Mutating a nanobody against a LAGLIDADG homing endonuclease domain

The target is a homing endonuclease LAGLIDADG domain-containing protein from Actinomycetota.

Target sequence: MARRAGRLHVAGAMLYWAEGDKGSRNSARLTNSDPDLLVMFVRFLRTYFELPNEKLRVTCNLFADHLDRQVEIEQFWLDLLELPRTCLCKSSVNVYSKYSQKKRRNKLPYGTTRVGVNSTQVVQSIYGSIQEYGGFERPDWLD

Starting nanobody, numbered sequentially rather than by an antibody scheme: QVQLQESGGGLVQPGGSLRLSCAASGTDIKGNVMGWYRQAPGKERELVASILKSGLTQYAESVEGRFTISRDNVKNTLYLQMNSLKPEDTAMYYCRDFSRFSWGQGTQVTVSS

Computed backbone of the complex, before any changes:
């Protein structure tokens, strides 16, 4: 029996519609700087797809002024999302930002982080849910 | 300069309660991601509770239903209410401000008969 949709299911699908990567048929990926959004996305994935931790991947996207805190930022995301370090992919660091006057660590204290899962079934279910809740069809998401 | 000062630890019997406090200065904890960690002898430091910018709370499975994290933005103080304490909860407890990645000095909680 399919799990009944609830508020989290609608919220997760709508979050993915707004913020998720819609360019892939075999990976569901969401990138954001807001810890609340990533926590909700992981709760959505865990609740509706029974994913083991080994299926989740975390990638941090950092700027040069994050470098002295890189390990701490990475561990912050892993701790918050309740994932082991084995889920951490190599971080992306924009070293050219060291020539910028922008203070990225003040506005983005944790950088941005991508949470992803490589599963065609998860992607198809999310895309189907978005179309159902949104009342439209996007055949190009499924081909 | 951020300073975090934990208090409220002590010796307590199994089944008892303690309330930890973390007084913060040099940072405004309102709207920060804050957490409580613990470290038992010979073990790695683990996150036991966090409170997000929105006020959303998360707990480790080992403490869910027994511990409650909260904050008082007027006093600039983070709290951990610990109920139904078990010997396994014995550890040094640390407050952390994730916006600055700061730690406190820790407060010892010992649960034994």
């Amino acid at each position: 029996m399919a799990r009944r949709a609830g508020r989290l299911h609608v919220a997760g699908a709508m979050l993915y519609w707004a913020e998720g990567d819609k360019g892939s048929r075999n990976s569901a990926r969401l990138t954001n700087s807001d810890p609340d959004l990533l926590v909700m996305f992981v709760r959505f994935l865990r609740t509706y797809f029974e994913l083991p931790n080994e299926k989740l991947r975390v990638t941090c996207n950092l700027f040069a002024d994050h470098l002295d805190r890189q390990v701490e930022i990475e561990q912050f995301w892993l701790d918050l999302l309740e994932l082991p370090r084995t889920c951490l992919c190599k971080s992306s660091v924009n070293v050219y930002s060291k020539y910028s006057q922008k203070k990225r660590r003040n506005k983005l204290p944790y950088g941005t982080t991508r949470v992803g899962v490589n599963s065609t079934q998860v992607v198809q279910s999310i895309y189907g849910s978005i179309q159902e809740y949104g009342g439209f069809e996007r055949p190009d998401w499924l081909d | 300069q951020v300073q975090l000062q934990e208090s409220g630890g002590g010796l307590v019997q199994p089944g008892g309660s303690l309330r930890l406090s973390c007084a913060a200065s040099g940072t405004d904890i309102k709207g920060n991601v804050m957490g409580w960690y613990r470290q038992a002898p010979g073990k790695e430091r683990e996150l036991v509770a966090s409170i997000l910018k929105s006020g959303l709370t998360q707990y480790a499975e080992s403490v869910e239903g027994r511990f409650t994290i909260s904050r008082d933005n007027v006093k600039n103080t983070l709290y951990l209410q610990m109920n139904s304490l078990k010997p396994e909860d014995t550890a040094m407890y640390y407050c952390r401000d994730f916006s600055r990645f700061s730690w406190g000095q820790g407060t010892q909680v010992t649960v034994s008969s």

All structures and binding effects here are computed predictions, not experimental findings.

1. Q: The first trial makes Ser50Asn and Leu52Val in the binder's CDR2 and Phe98Tyr in CDR3. Ser50 grazes target Leu80, Leu52 rests against target Asp36, Val39 and Leu80, and Phe98 lies on target Phe76 and Tyr110. Rate the set: helps, hurts, or neutral?

A: It hurts predicted binding badly, so the starting design remains the running best. The variant cannot be placed reliably on the target. Valine may be too short to fill leucine's space, but any of the mutations could be responsible.

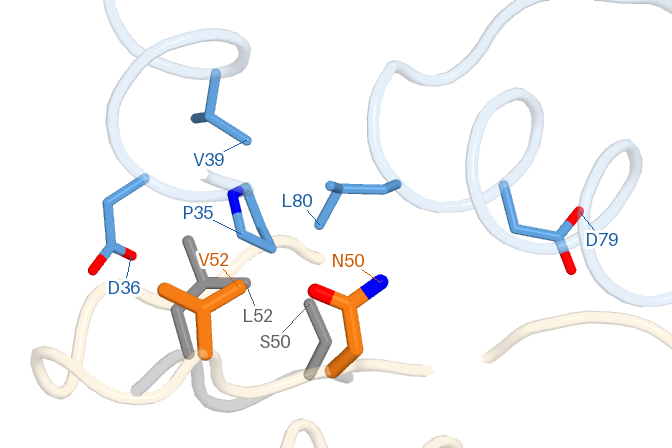
Leu52Val and Ser50Asn, with old side chains in gray, new ones in orange, and target Pro35, Asp36, Val39, Asp79 and Leu80 in blue. These views use one predicted model apiece and draw its polar contacts as dashes; the text follows the consensus of the predictions, so the two can differ.

2. Q: In CDR3, Arg100 brushes target Arg69, while Phe101 sits among target Arg69, Glu72, Ile73, Phe76 and Tyr110. Should Arg100Phe with Phe101Tyr be considered a downgrade from the running best?

A: Yes, a steep predicted downgrade, and both mutations are dropped. No dependable binding arrangement emerges. An added hydroxyl may fit poorly in the surroundings of Phe101, though the new ring at position 100 could also be at fault.

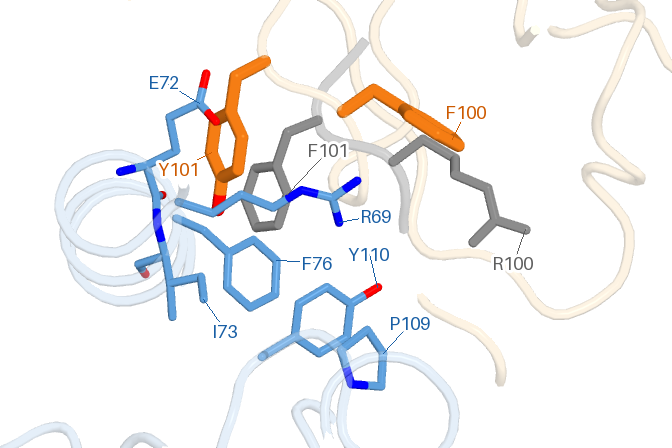
Phe101Tyr and Arg100Phe laid onto the earlier design's pose, near target Arg69, Glu72, Ile73, Phe76 and Tyr110.

3. Q: Leu56 in CDR2 leans on Arg43 in a target helix. Suppose Leu56Met is introduced. What happens to binding?

A: It is predicted to improve, and the variant becomes the running best. Met56 keeps the contact with Arg43 and also reaches target Val39. Its longer, unbranched side chain probably bends along the helix to cover nonpolar surface that leucine misses.

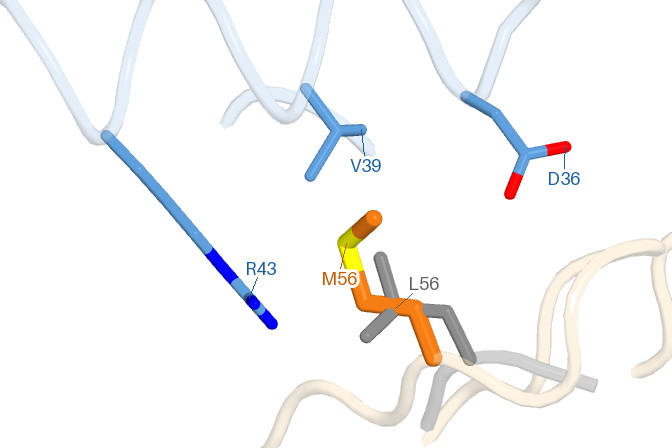
Leu56Met beside target Asp36, Val39 and Arg43.

4. Q: In CDR2, Leu52 now touches target Pro35, Asp36, Val39 and Leu80, and Ser54 makes backbone and side-chain hydrogen bonds to Asp36. In short, what is the expected effect of Leu52Asp with Ser54Leu?

A: Binding is expected to diminish greatly, and neither is kept. The modelled complex is too uncertain to give contacts. Plausibly, aspartate brings a negative charge to a largely nonpolar patch beside the acidic Asp36, while leucine removes a hydroxyl that bonds to that same residue.

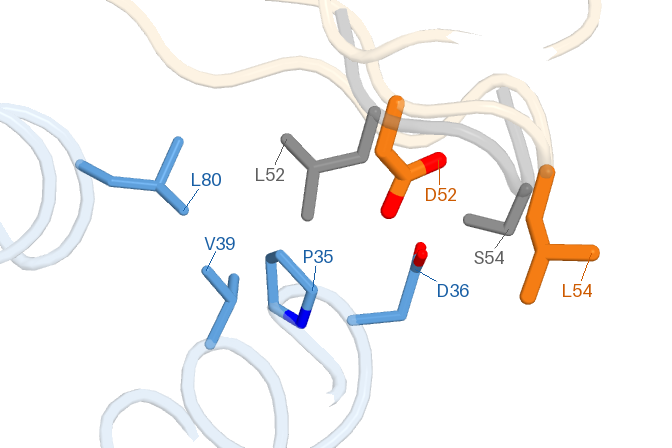
Leu52Asp and Ser54Leu laid onto the earlier design's pose, with target Pro35, Asp36, Val39 and Leu80.

5. Q: Suppose Leu52Tyr alone is present, replacing the CDR2 leucine that lies against target Pro35, Asp36, Val39 and Leu80. Does the nanobody become a poorer binder?

A: Yes, a far poorer one by prediction, so Leu52 stays. No convincing pose is found, and here a single mutation is responsible. The space between these target helices seems to fit leucine closely, leaving little room for a rigid aromatic ring.

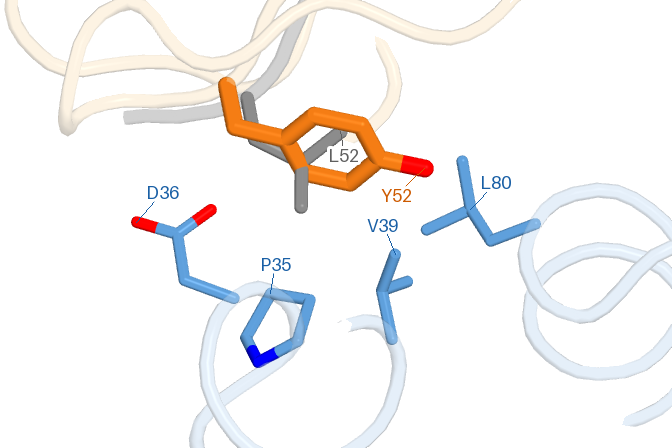
Leu52Tyr among target Pro35, Asp36, Val39 and Leu80.

6. Q: In CDR3, Phe98 contacts target Phe76 and Tyr110, while Ser99 only skims target Arg69, Pro109 and Tyr110. Rate Phe98Met with Ser99Thr: helps, hurts, or neutral?

A: The pair helps predicted binding and joins the running best. Thr99 settles against Pro109 and Tyr110 and hydrogen bonds to the latter, while Met98 holds only Phe76. Elsewhere, binder Met56 gains target Asp36, binder Arg96 loses its salt bridge to target Glu72, and binder Phe101 leaves Phe76. A better grip on the target loop may outweigh these losses, although neither mutation can be credited alone.

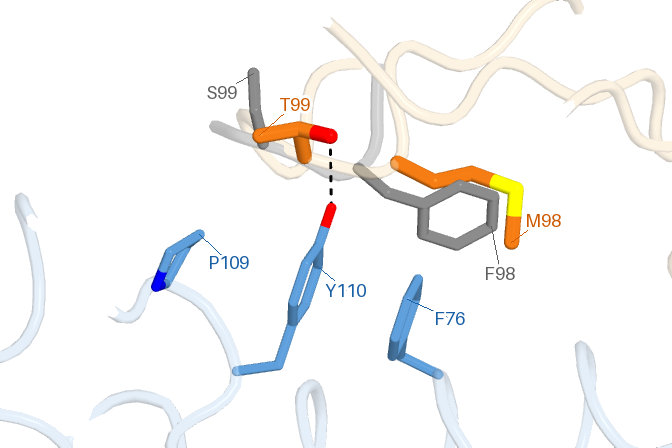
Ser99Thr and Phe98Met with target Phe76, Pro109 and Tyr110.

7. Q: Arg100 in CDR3 makes only glancing contact with target Arg69. Does Arg100Lys count as a downgrade?

A: No, it is predicted to be essentially a lateral move, and the running best keeps arginine. Lysine meets Arg69 just as lightly, and binder Met56 slips away from target Asp36. Exchanging one long, positive side chain for another at the interface's edge probably changes little.

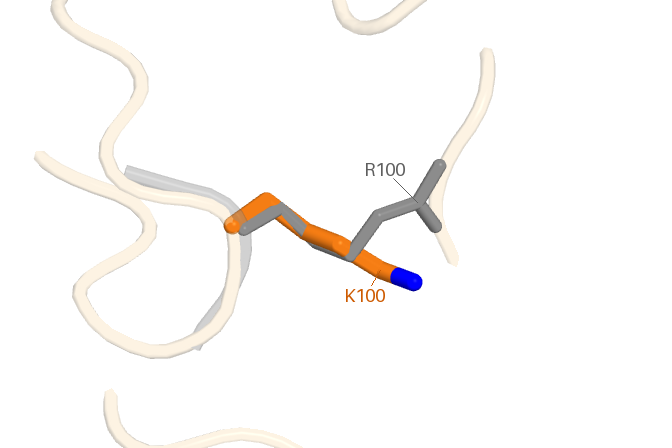
Arg100Lys, with no target residue close enough to be drawn.

8. Q: Lys53 in CDR2 and Arg96 and Arg100 in CDR3 lightly touch target Asp36, Glu72 and Arg69, respectively. Suppose Lys53Phe, Arg96Lys and Arg100Lys are introduced together. What happens to binding?

A: It is expected to improve, and all three are carried forward. Phe53 lies against target Pro35 and Tyr110 and makes a backbone hydrogen bond to Asp36. Further backbone bonds join binder Lys100 to Arg69 and binder Met98 to Tyr110. Lys96 has no lasting contact, and binder Val33 loses Pro35. The ring and the new bonds may both contribute, but their effects are not separated, and Arg100Lys alone makes little difference in trial 7.

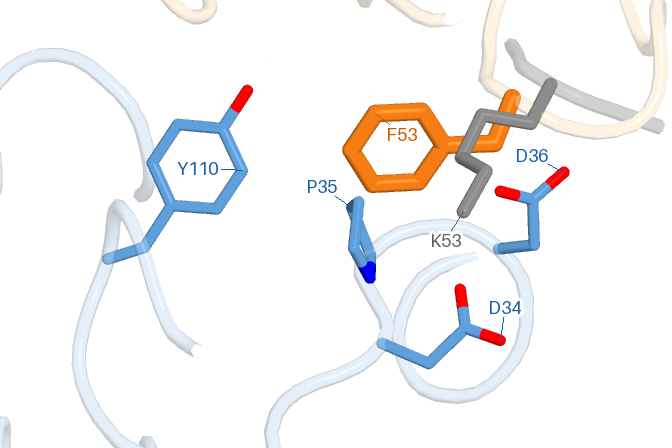
Lys53Phe near target Asp34, Pro35, Asp36 and Tyr110.

9. Q: Phe101 in CDR3 nestles against target Arg69, Glu72, Ile73 and Tyr110. Briefly, what is the expected effect of Phe101Met?

A: Binding is expected to fall sharply, so Phe101 stays. Methionine keeps the other contacts but misses Tyr110. Binder Met98 also loses its backbone bond to Tyr110, and binder Thr99 parts from target Pro109. The broad, flat ring probably bridges the target's helix and loop, steadying its CDR3 neighbours in a way a flexible chain cannot.

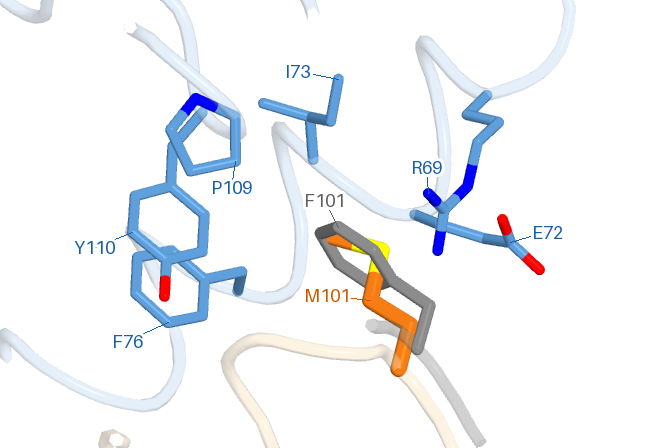
Phe101Met with target Arg69, Glu72, Ile73, Phe76, Pro109 and Tyr110.

10. Q: Gln58 in CDR2 touches target Val39 and hydrogen bonds to the backbone of target Leu80. Suppose Gln58Gly is present. Is the result a poorer binder?

A: No, it is predicted to be about as good as before, and the running best retains Gln58. Glycine gives up both interactions and merely brushes target Arg43. The contacts do not explain why this costs so little.

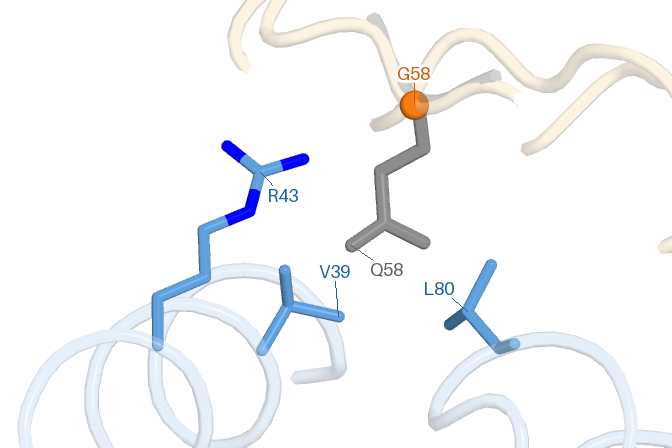
Gln58Gly beside target Val39, Arg43 and Leu80.

11. Q: In CDR2, Phe53 meets target Pro35 and Tyr110 and has a backbone bond to target Asp36, while Tyr59 grazes target Glu82. Rate Phe53Leu with Tyr59Leu: helps, hurts, or neutral?

A: Neutral in the prediction, and neither is adopted. Leu53 keeps the backbone bond but loses the ring's packing, and Leu59 stays marginal. Binder Val33 regains Pro35, while binder Met98 loses its bond to Tyr110. The ring at position 53 appears dispensable, perhaps because Val33 partly compensates.

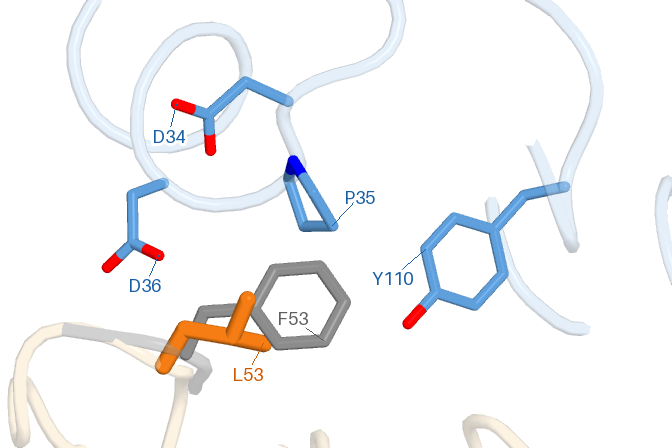
Phe53Leu with target Asp34, Pro35, Asp36 and Tyr110.

12. Q: In CDR3, Thr99 rests on target Pro109 and Tyr110, hydrogen bonding to the latter, and Phe101 contacts target Arg69, Glu72, Ile73 and Tyr110. Is Thr99Tyr with Phe101Lys a downgrade from the running best?

A: Yes, a large predicted downgrade, and it is set aside. Tyr99 lies against target Phe76 and Tyr110, with backbone bonds to Arg69 and Tyr110. Lys101 retains only Glu72, and binder Phe53 loses Tyr110. Given trial 9, removing the ring at position 101 is a likely cause, though Tyr99 may add to the cost.

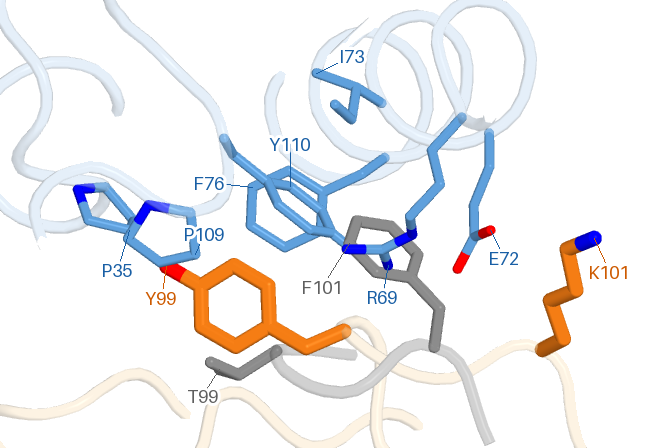
Thr99Tyr and Phe101Lys near target Arg69, Glu72, Ile73, Phe76, Pro109 and Tyr110.

13. Q: In CDR2, Ser50 skims target Leu80, Leu52 contacts target Pro35, Asp36, Val39 and Leu80, and Phe53 engages target Pro35, Asp36 and Tyr110. Suppose Ser50Asp, Leu52Val and Phe53Gln are introduced. What happens to binding?

A: It is predicted to weaken severely, and the running best stands. There is no trustworthy pose to inspect. As in trial 1, shortening Leu52 may leave a gap, but both trials also replace Ser50, so the cause remains open.

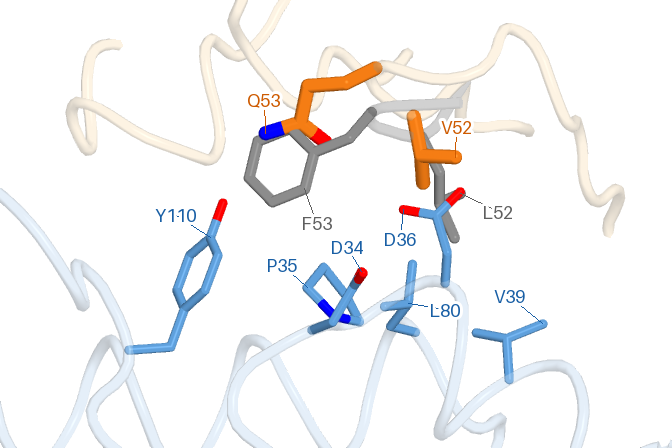
Phe53Gln and Leu52Val laid onto the earlier design's pose, with target Pro35, Asp36, Val39, Leu80 and Tyr110.

14. Q: In CDR2, Ser50 just reaches target Leu80 and Thr57 makes a backbone hydrogen bond to target Arg43. In CDR3, Phe101 touches target Arg69, Glu72, Ile73 and Tyr110. What effect is expected from Ser50Lys, Thr57Ile and Phe101Ser?

A: Binding is expected to diminish greatly, and none is kept. The binder's placement becomes uncertain. Small, polar serine probably cannot replace the ring at position 101, although the CDR2 mutations may also do harm.

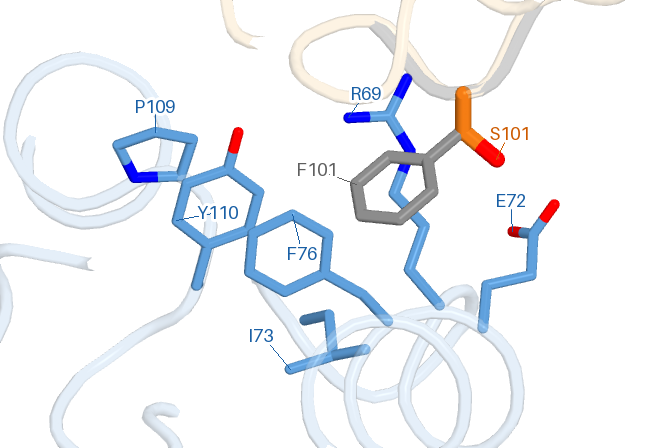
Phe101Ser laid onto the earlier design's pose, among target Arg69, Glu72, Ile73, Phe76 and Tyr110.

15. Q: Phe53 in CDR2 sits against target Pro35 and Tyr110, with a backbone bond to target Asp36. Suppose Phe53Tyr is present. Does the binder become poorer?

A: No, predicted binding is about the same, and Phe53 remains. Tyrosine preserves the Pro35 contact and the backbone bond but loses Tyr110. Together with trial 11, this suggests that reaching Tyr110 from here matters little.

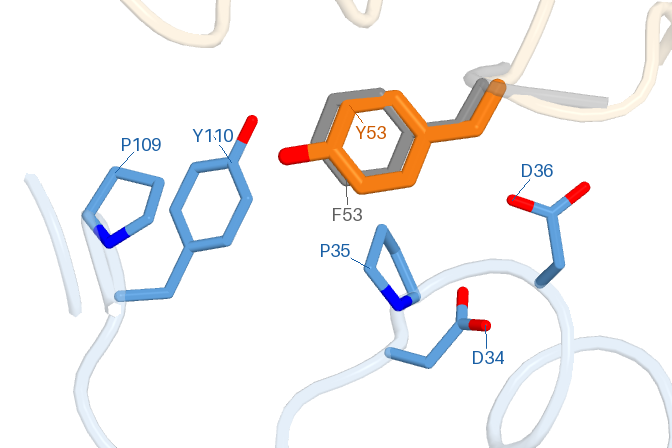
Phe53Tyr beside target Asp34, Pro35, Asp36, Pro109 and Tyr110.

16. Q: Met56 in CDR2 spans target Asp36, Val39 and Arg43. In CDR3, Met98 touches target Phe76 and has a backbone bond to target Tyr110, and Lys100 has one to target Arg69. Rate Met56Leu, Met98Phe and Lys100Arg together: helps, hurts, or neutral?

A: Restoring these starting residues hurts predicted binding greatly, and the variant is dropped. Leu56 reaches only Arg43, Phe98 contacts Phe76 and Tyr110 without the bond, and Arg100 has no stable partner. Binder Phe53 and Thr99 lose their packing against the target's Pro109–Tyr110 loop. A salt bridge from binder Lys96 to target Glu72 and a backbone bond from Thr99 to Tyr110 appear, but seem unable to make up for these losses.

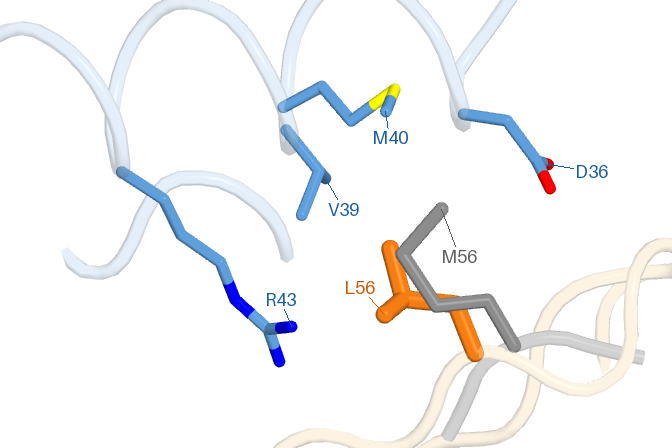
Met56Leu with target Asp36, Val39, Met40 and Arg43.

17. Q: In CDR2, Leu52 fits against target Pro35, Asp36, Val39 and Leu80, and Ser54 hydrogen bonds to Asp36. Should Leu52Ile with Ser54Leu be considered a downgrade?

A: Yes, a major predicted downgrade, and neither is kept. Ile52 has the same partners as leucine, but Leu54 only presses against Asp36, without hydrogen bonding. Binder Phe53 and Met56 also lose their hold on Asp36, and binder Met98 its bond to target Tyr110. Disrupted bonding around Asp36 is a plausible cause, though isoleucine's different branching may contribute.

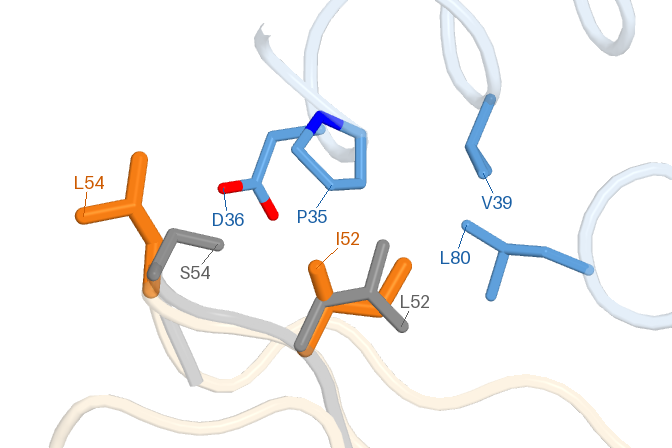
Leu52Ile and Ser54Leu near target Pro35, Asp36, Val39 and Leu80.

The overall best is the design from trial 8, carrying Lys53Phe, Leu56Met, Arg96Lys, Phe98Met, Ser99Thr and Arg100Lys. It is predicted to bind far better than the starting nanobody, and its interface is modelled with confidence.

Final sequence: QVQLQESGGGLVQPGGSLRLSCAASGTDIKGNVMGWYRQAPGKERELVASILFSGMTQYAESVEGRFTISRDNVKNTLYLQMNSLKPEDTAMYYCKDMTKFSWGQGTQVTVSS

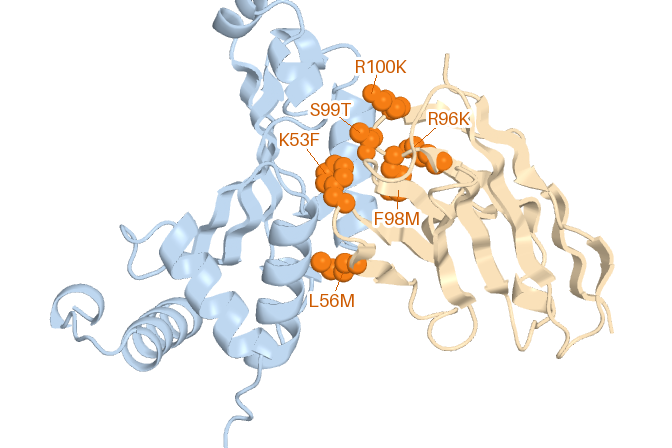
The whole final complex, with the target pale blue, the binder pale orange, and side chains that differ from the start as orange spheres.

The predictions favor two hydrophobic anchors on the binder: leucine at position 52, against target Pro35, Asp36, Val39 and Leu80, and phenylalanine at 101, against target Arg69, Glu72, Ile73 and Tyr110. Every variant replacing either fares far worse, including a single mutation at each. They also favor flexible methionine over leucine at 56, along target Val39 and Arg43.

On evidence from combined mutations only, the predictions prefer a small, hydrogen-bonding serine at binder position 54, facing target Asp36, and Met98 with Thr99, facing target Phe76, Pro109 and Tyr110. Binder Val33 touches target Phe76, and framework Tyr37 and Leu47 meet target Asp79, but these positions go untested. Binder positions 53, 58, 59 and 100 tolerate at least some substitution, and every tolerated replacement for Phe53 keeps the backbone bond to Asp36. The changes to avoid, by these predictions, are altering the size, shape or charge of Leu52, removing the ring of Phe101, and putting a bulky nonpolar side chain in place of Ser54.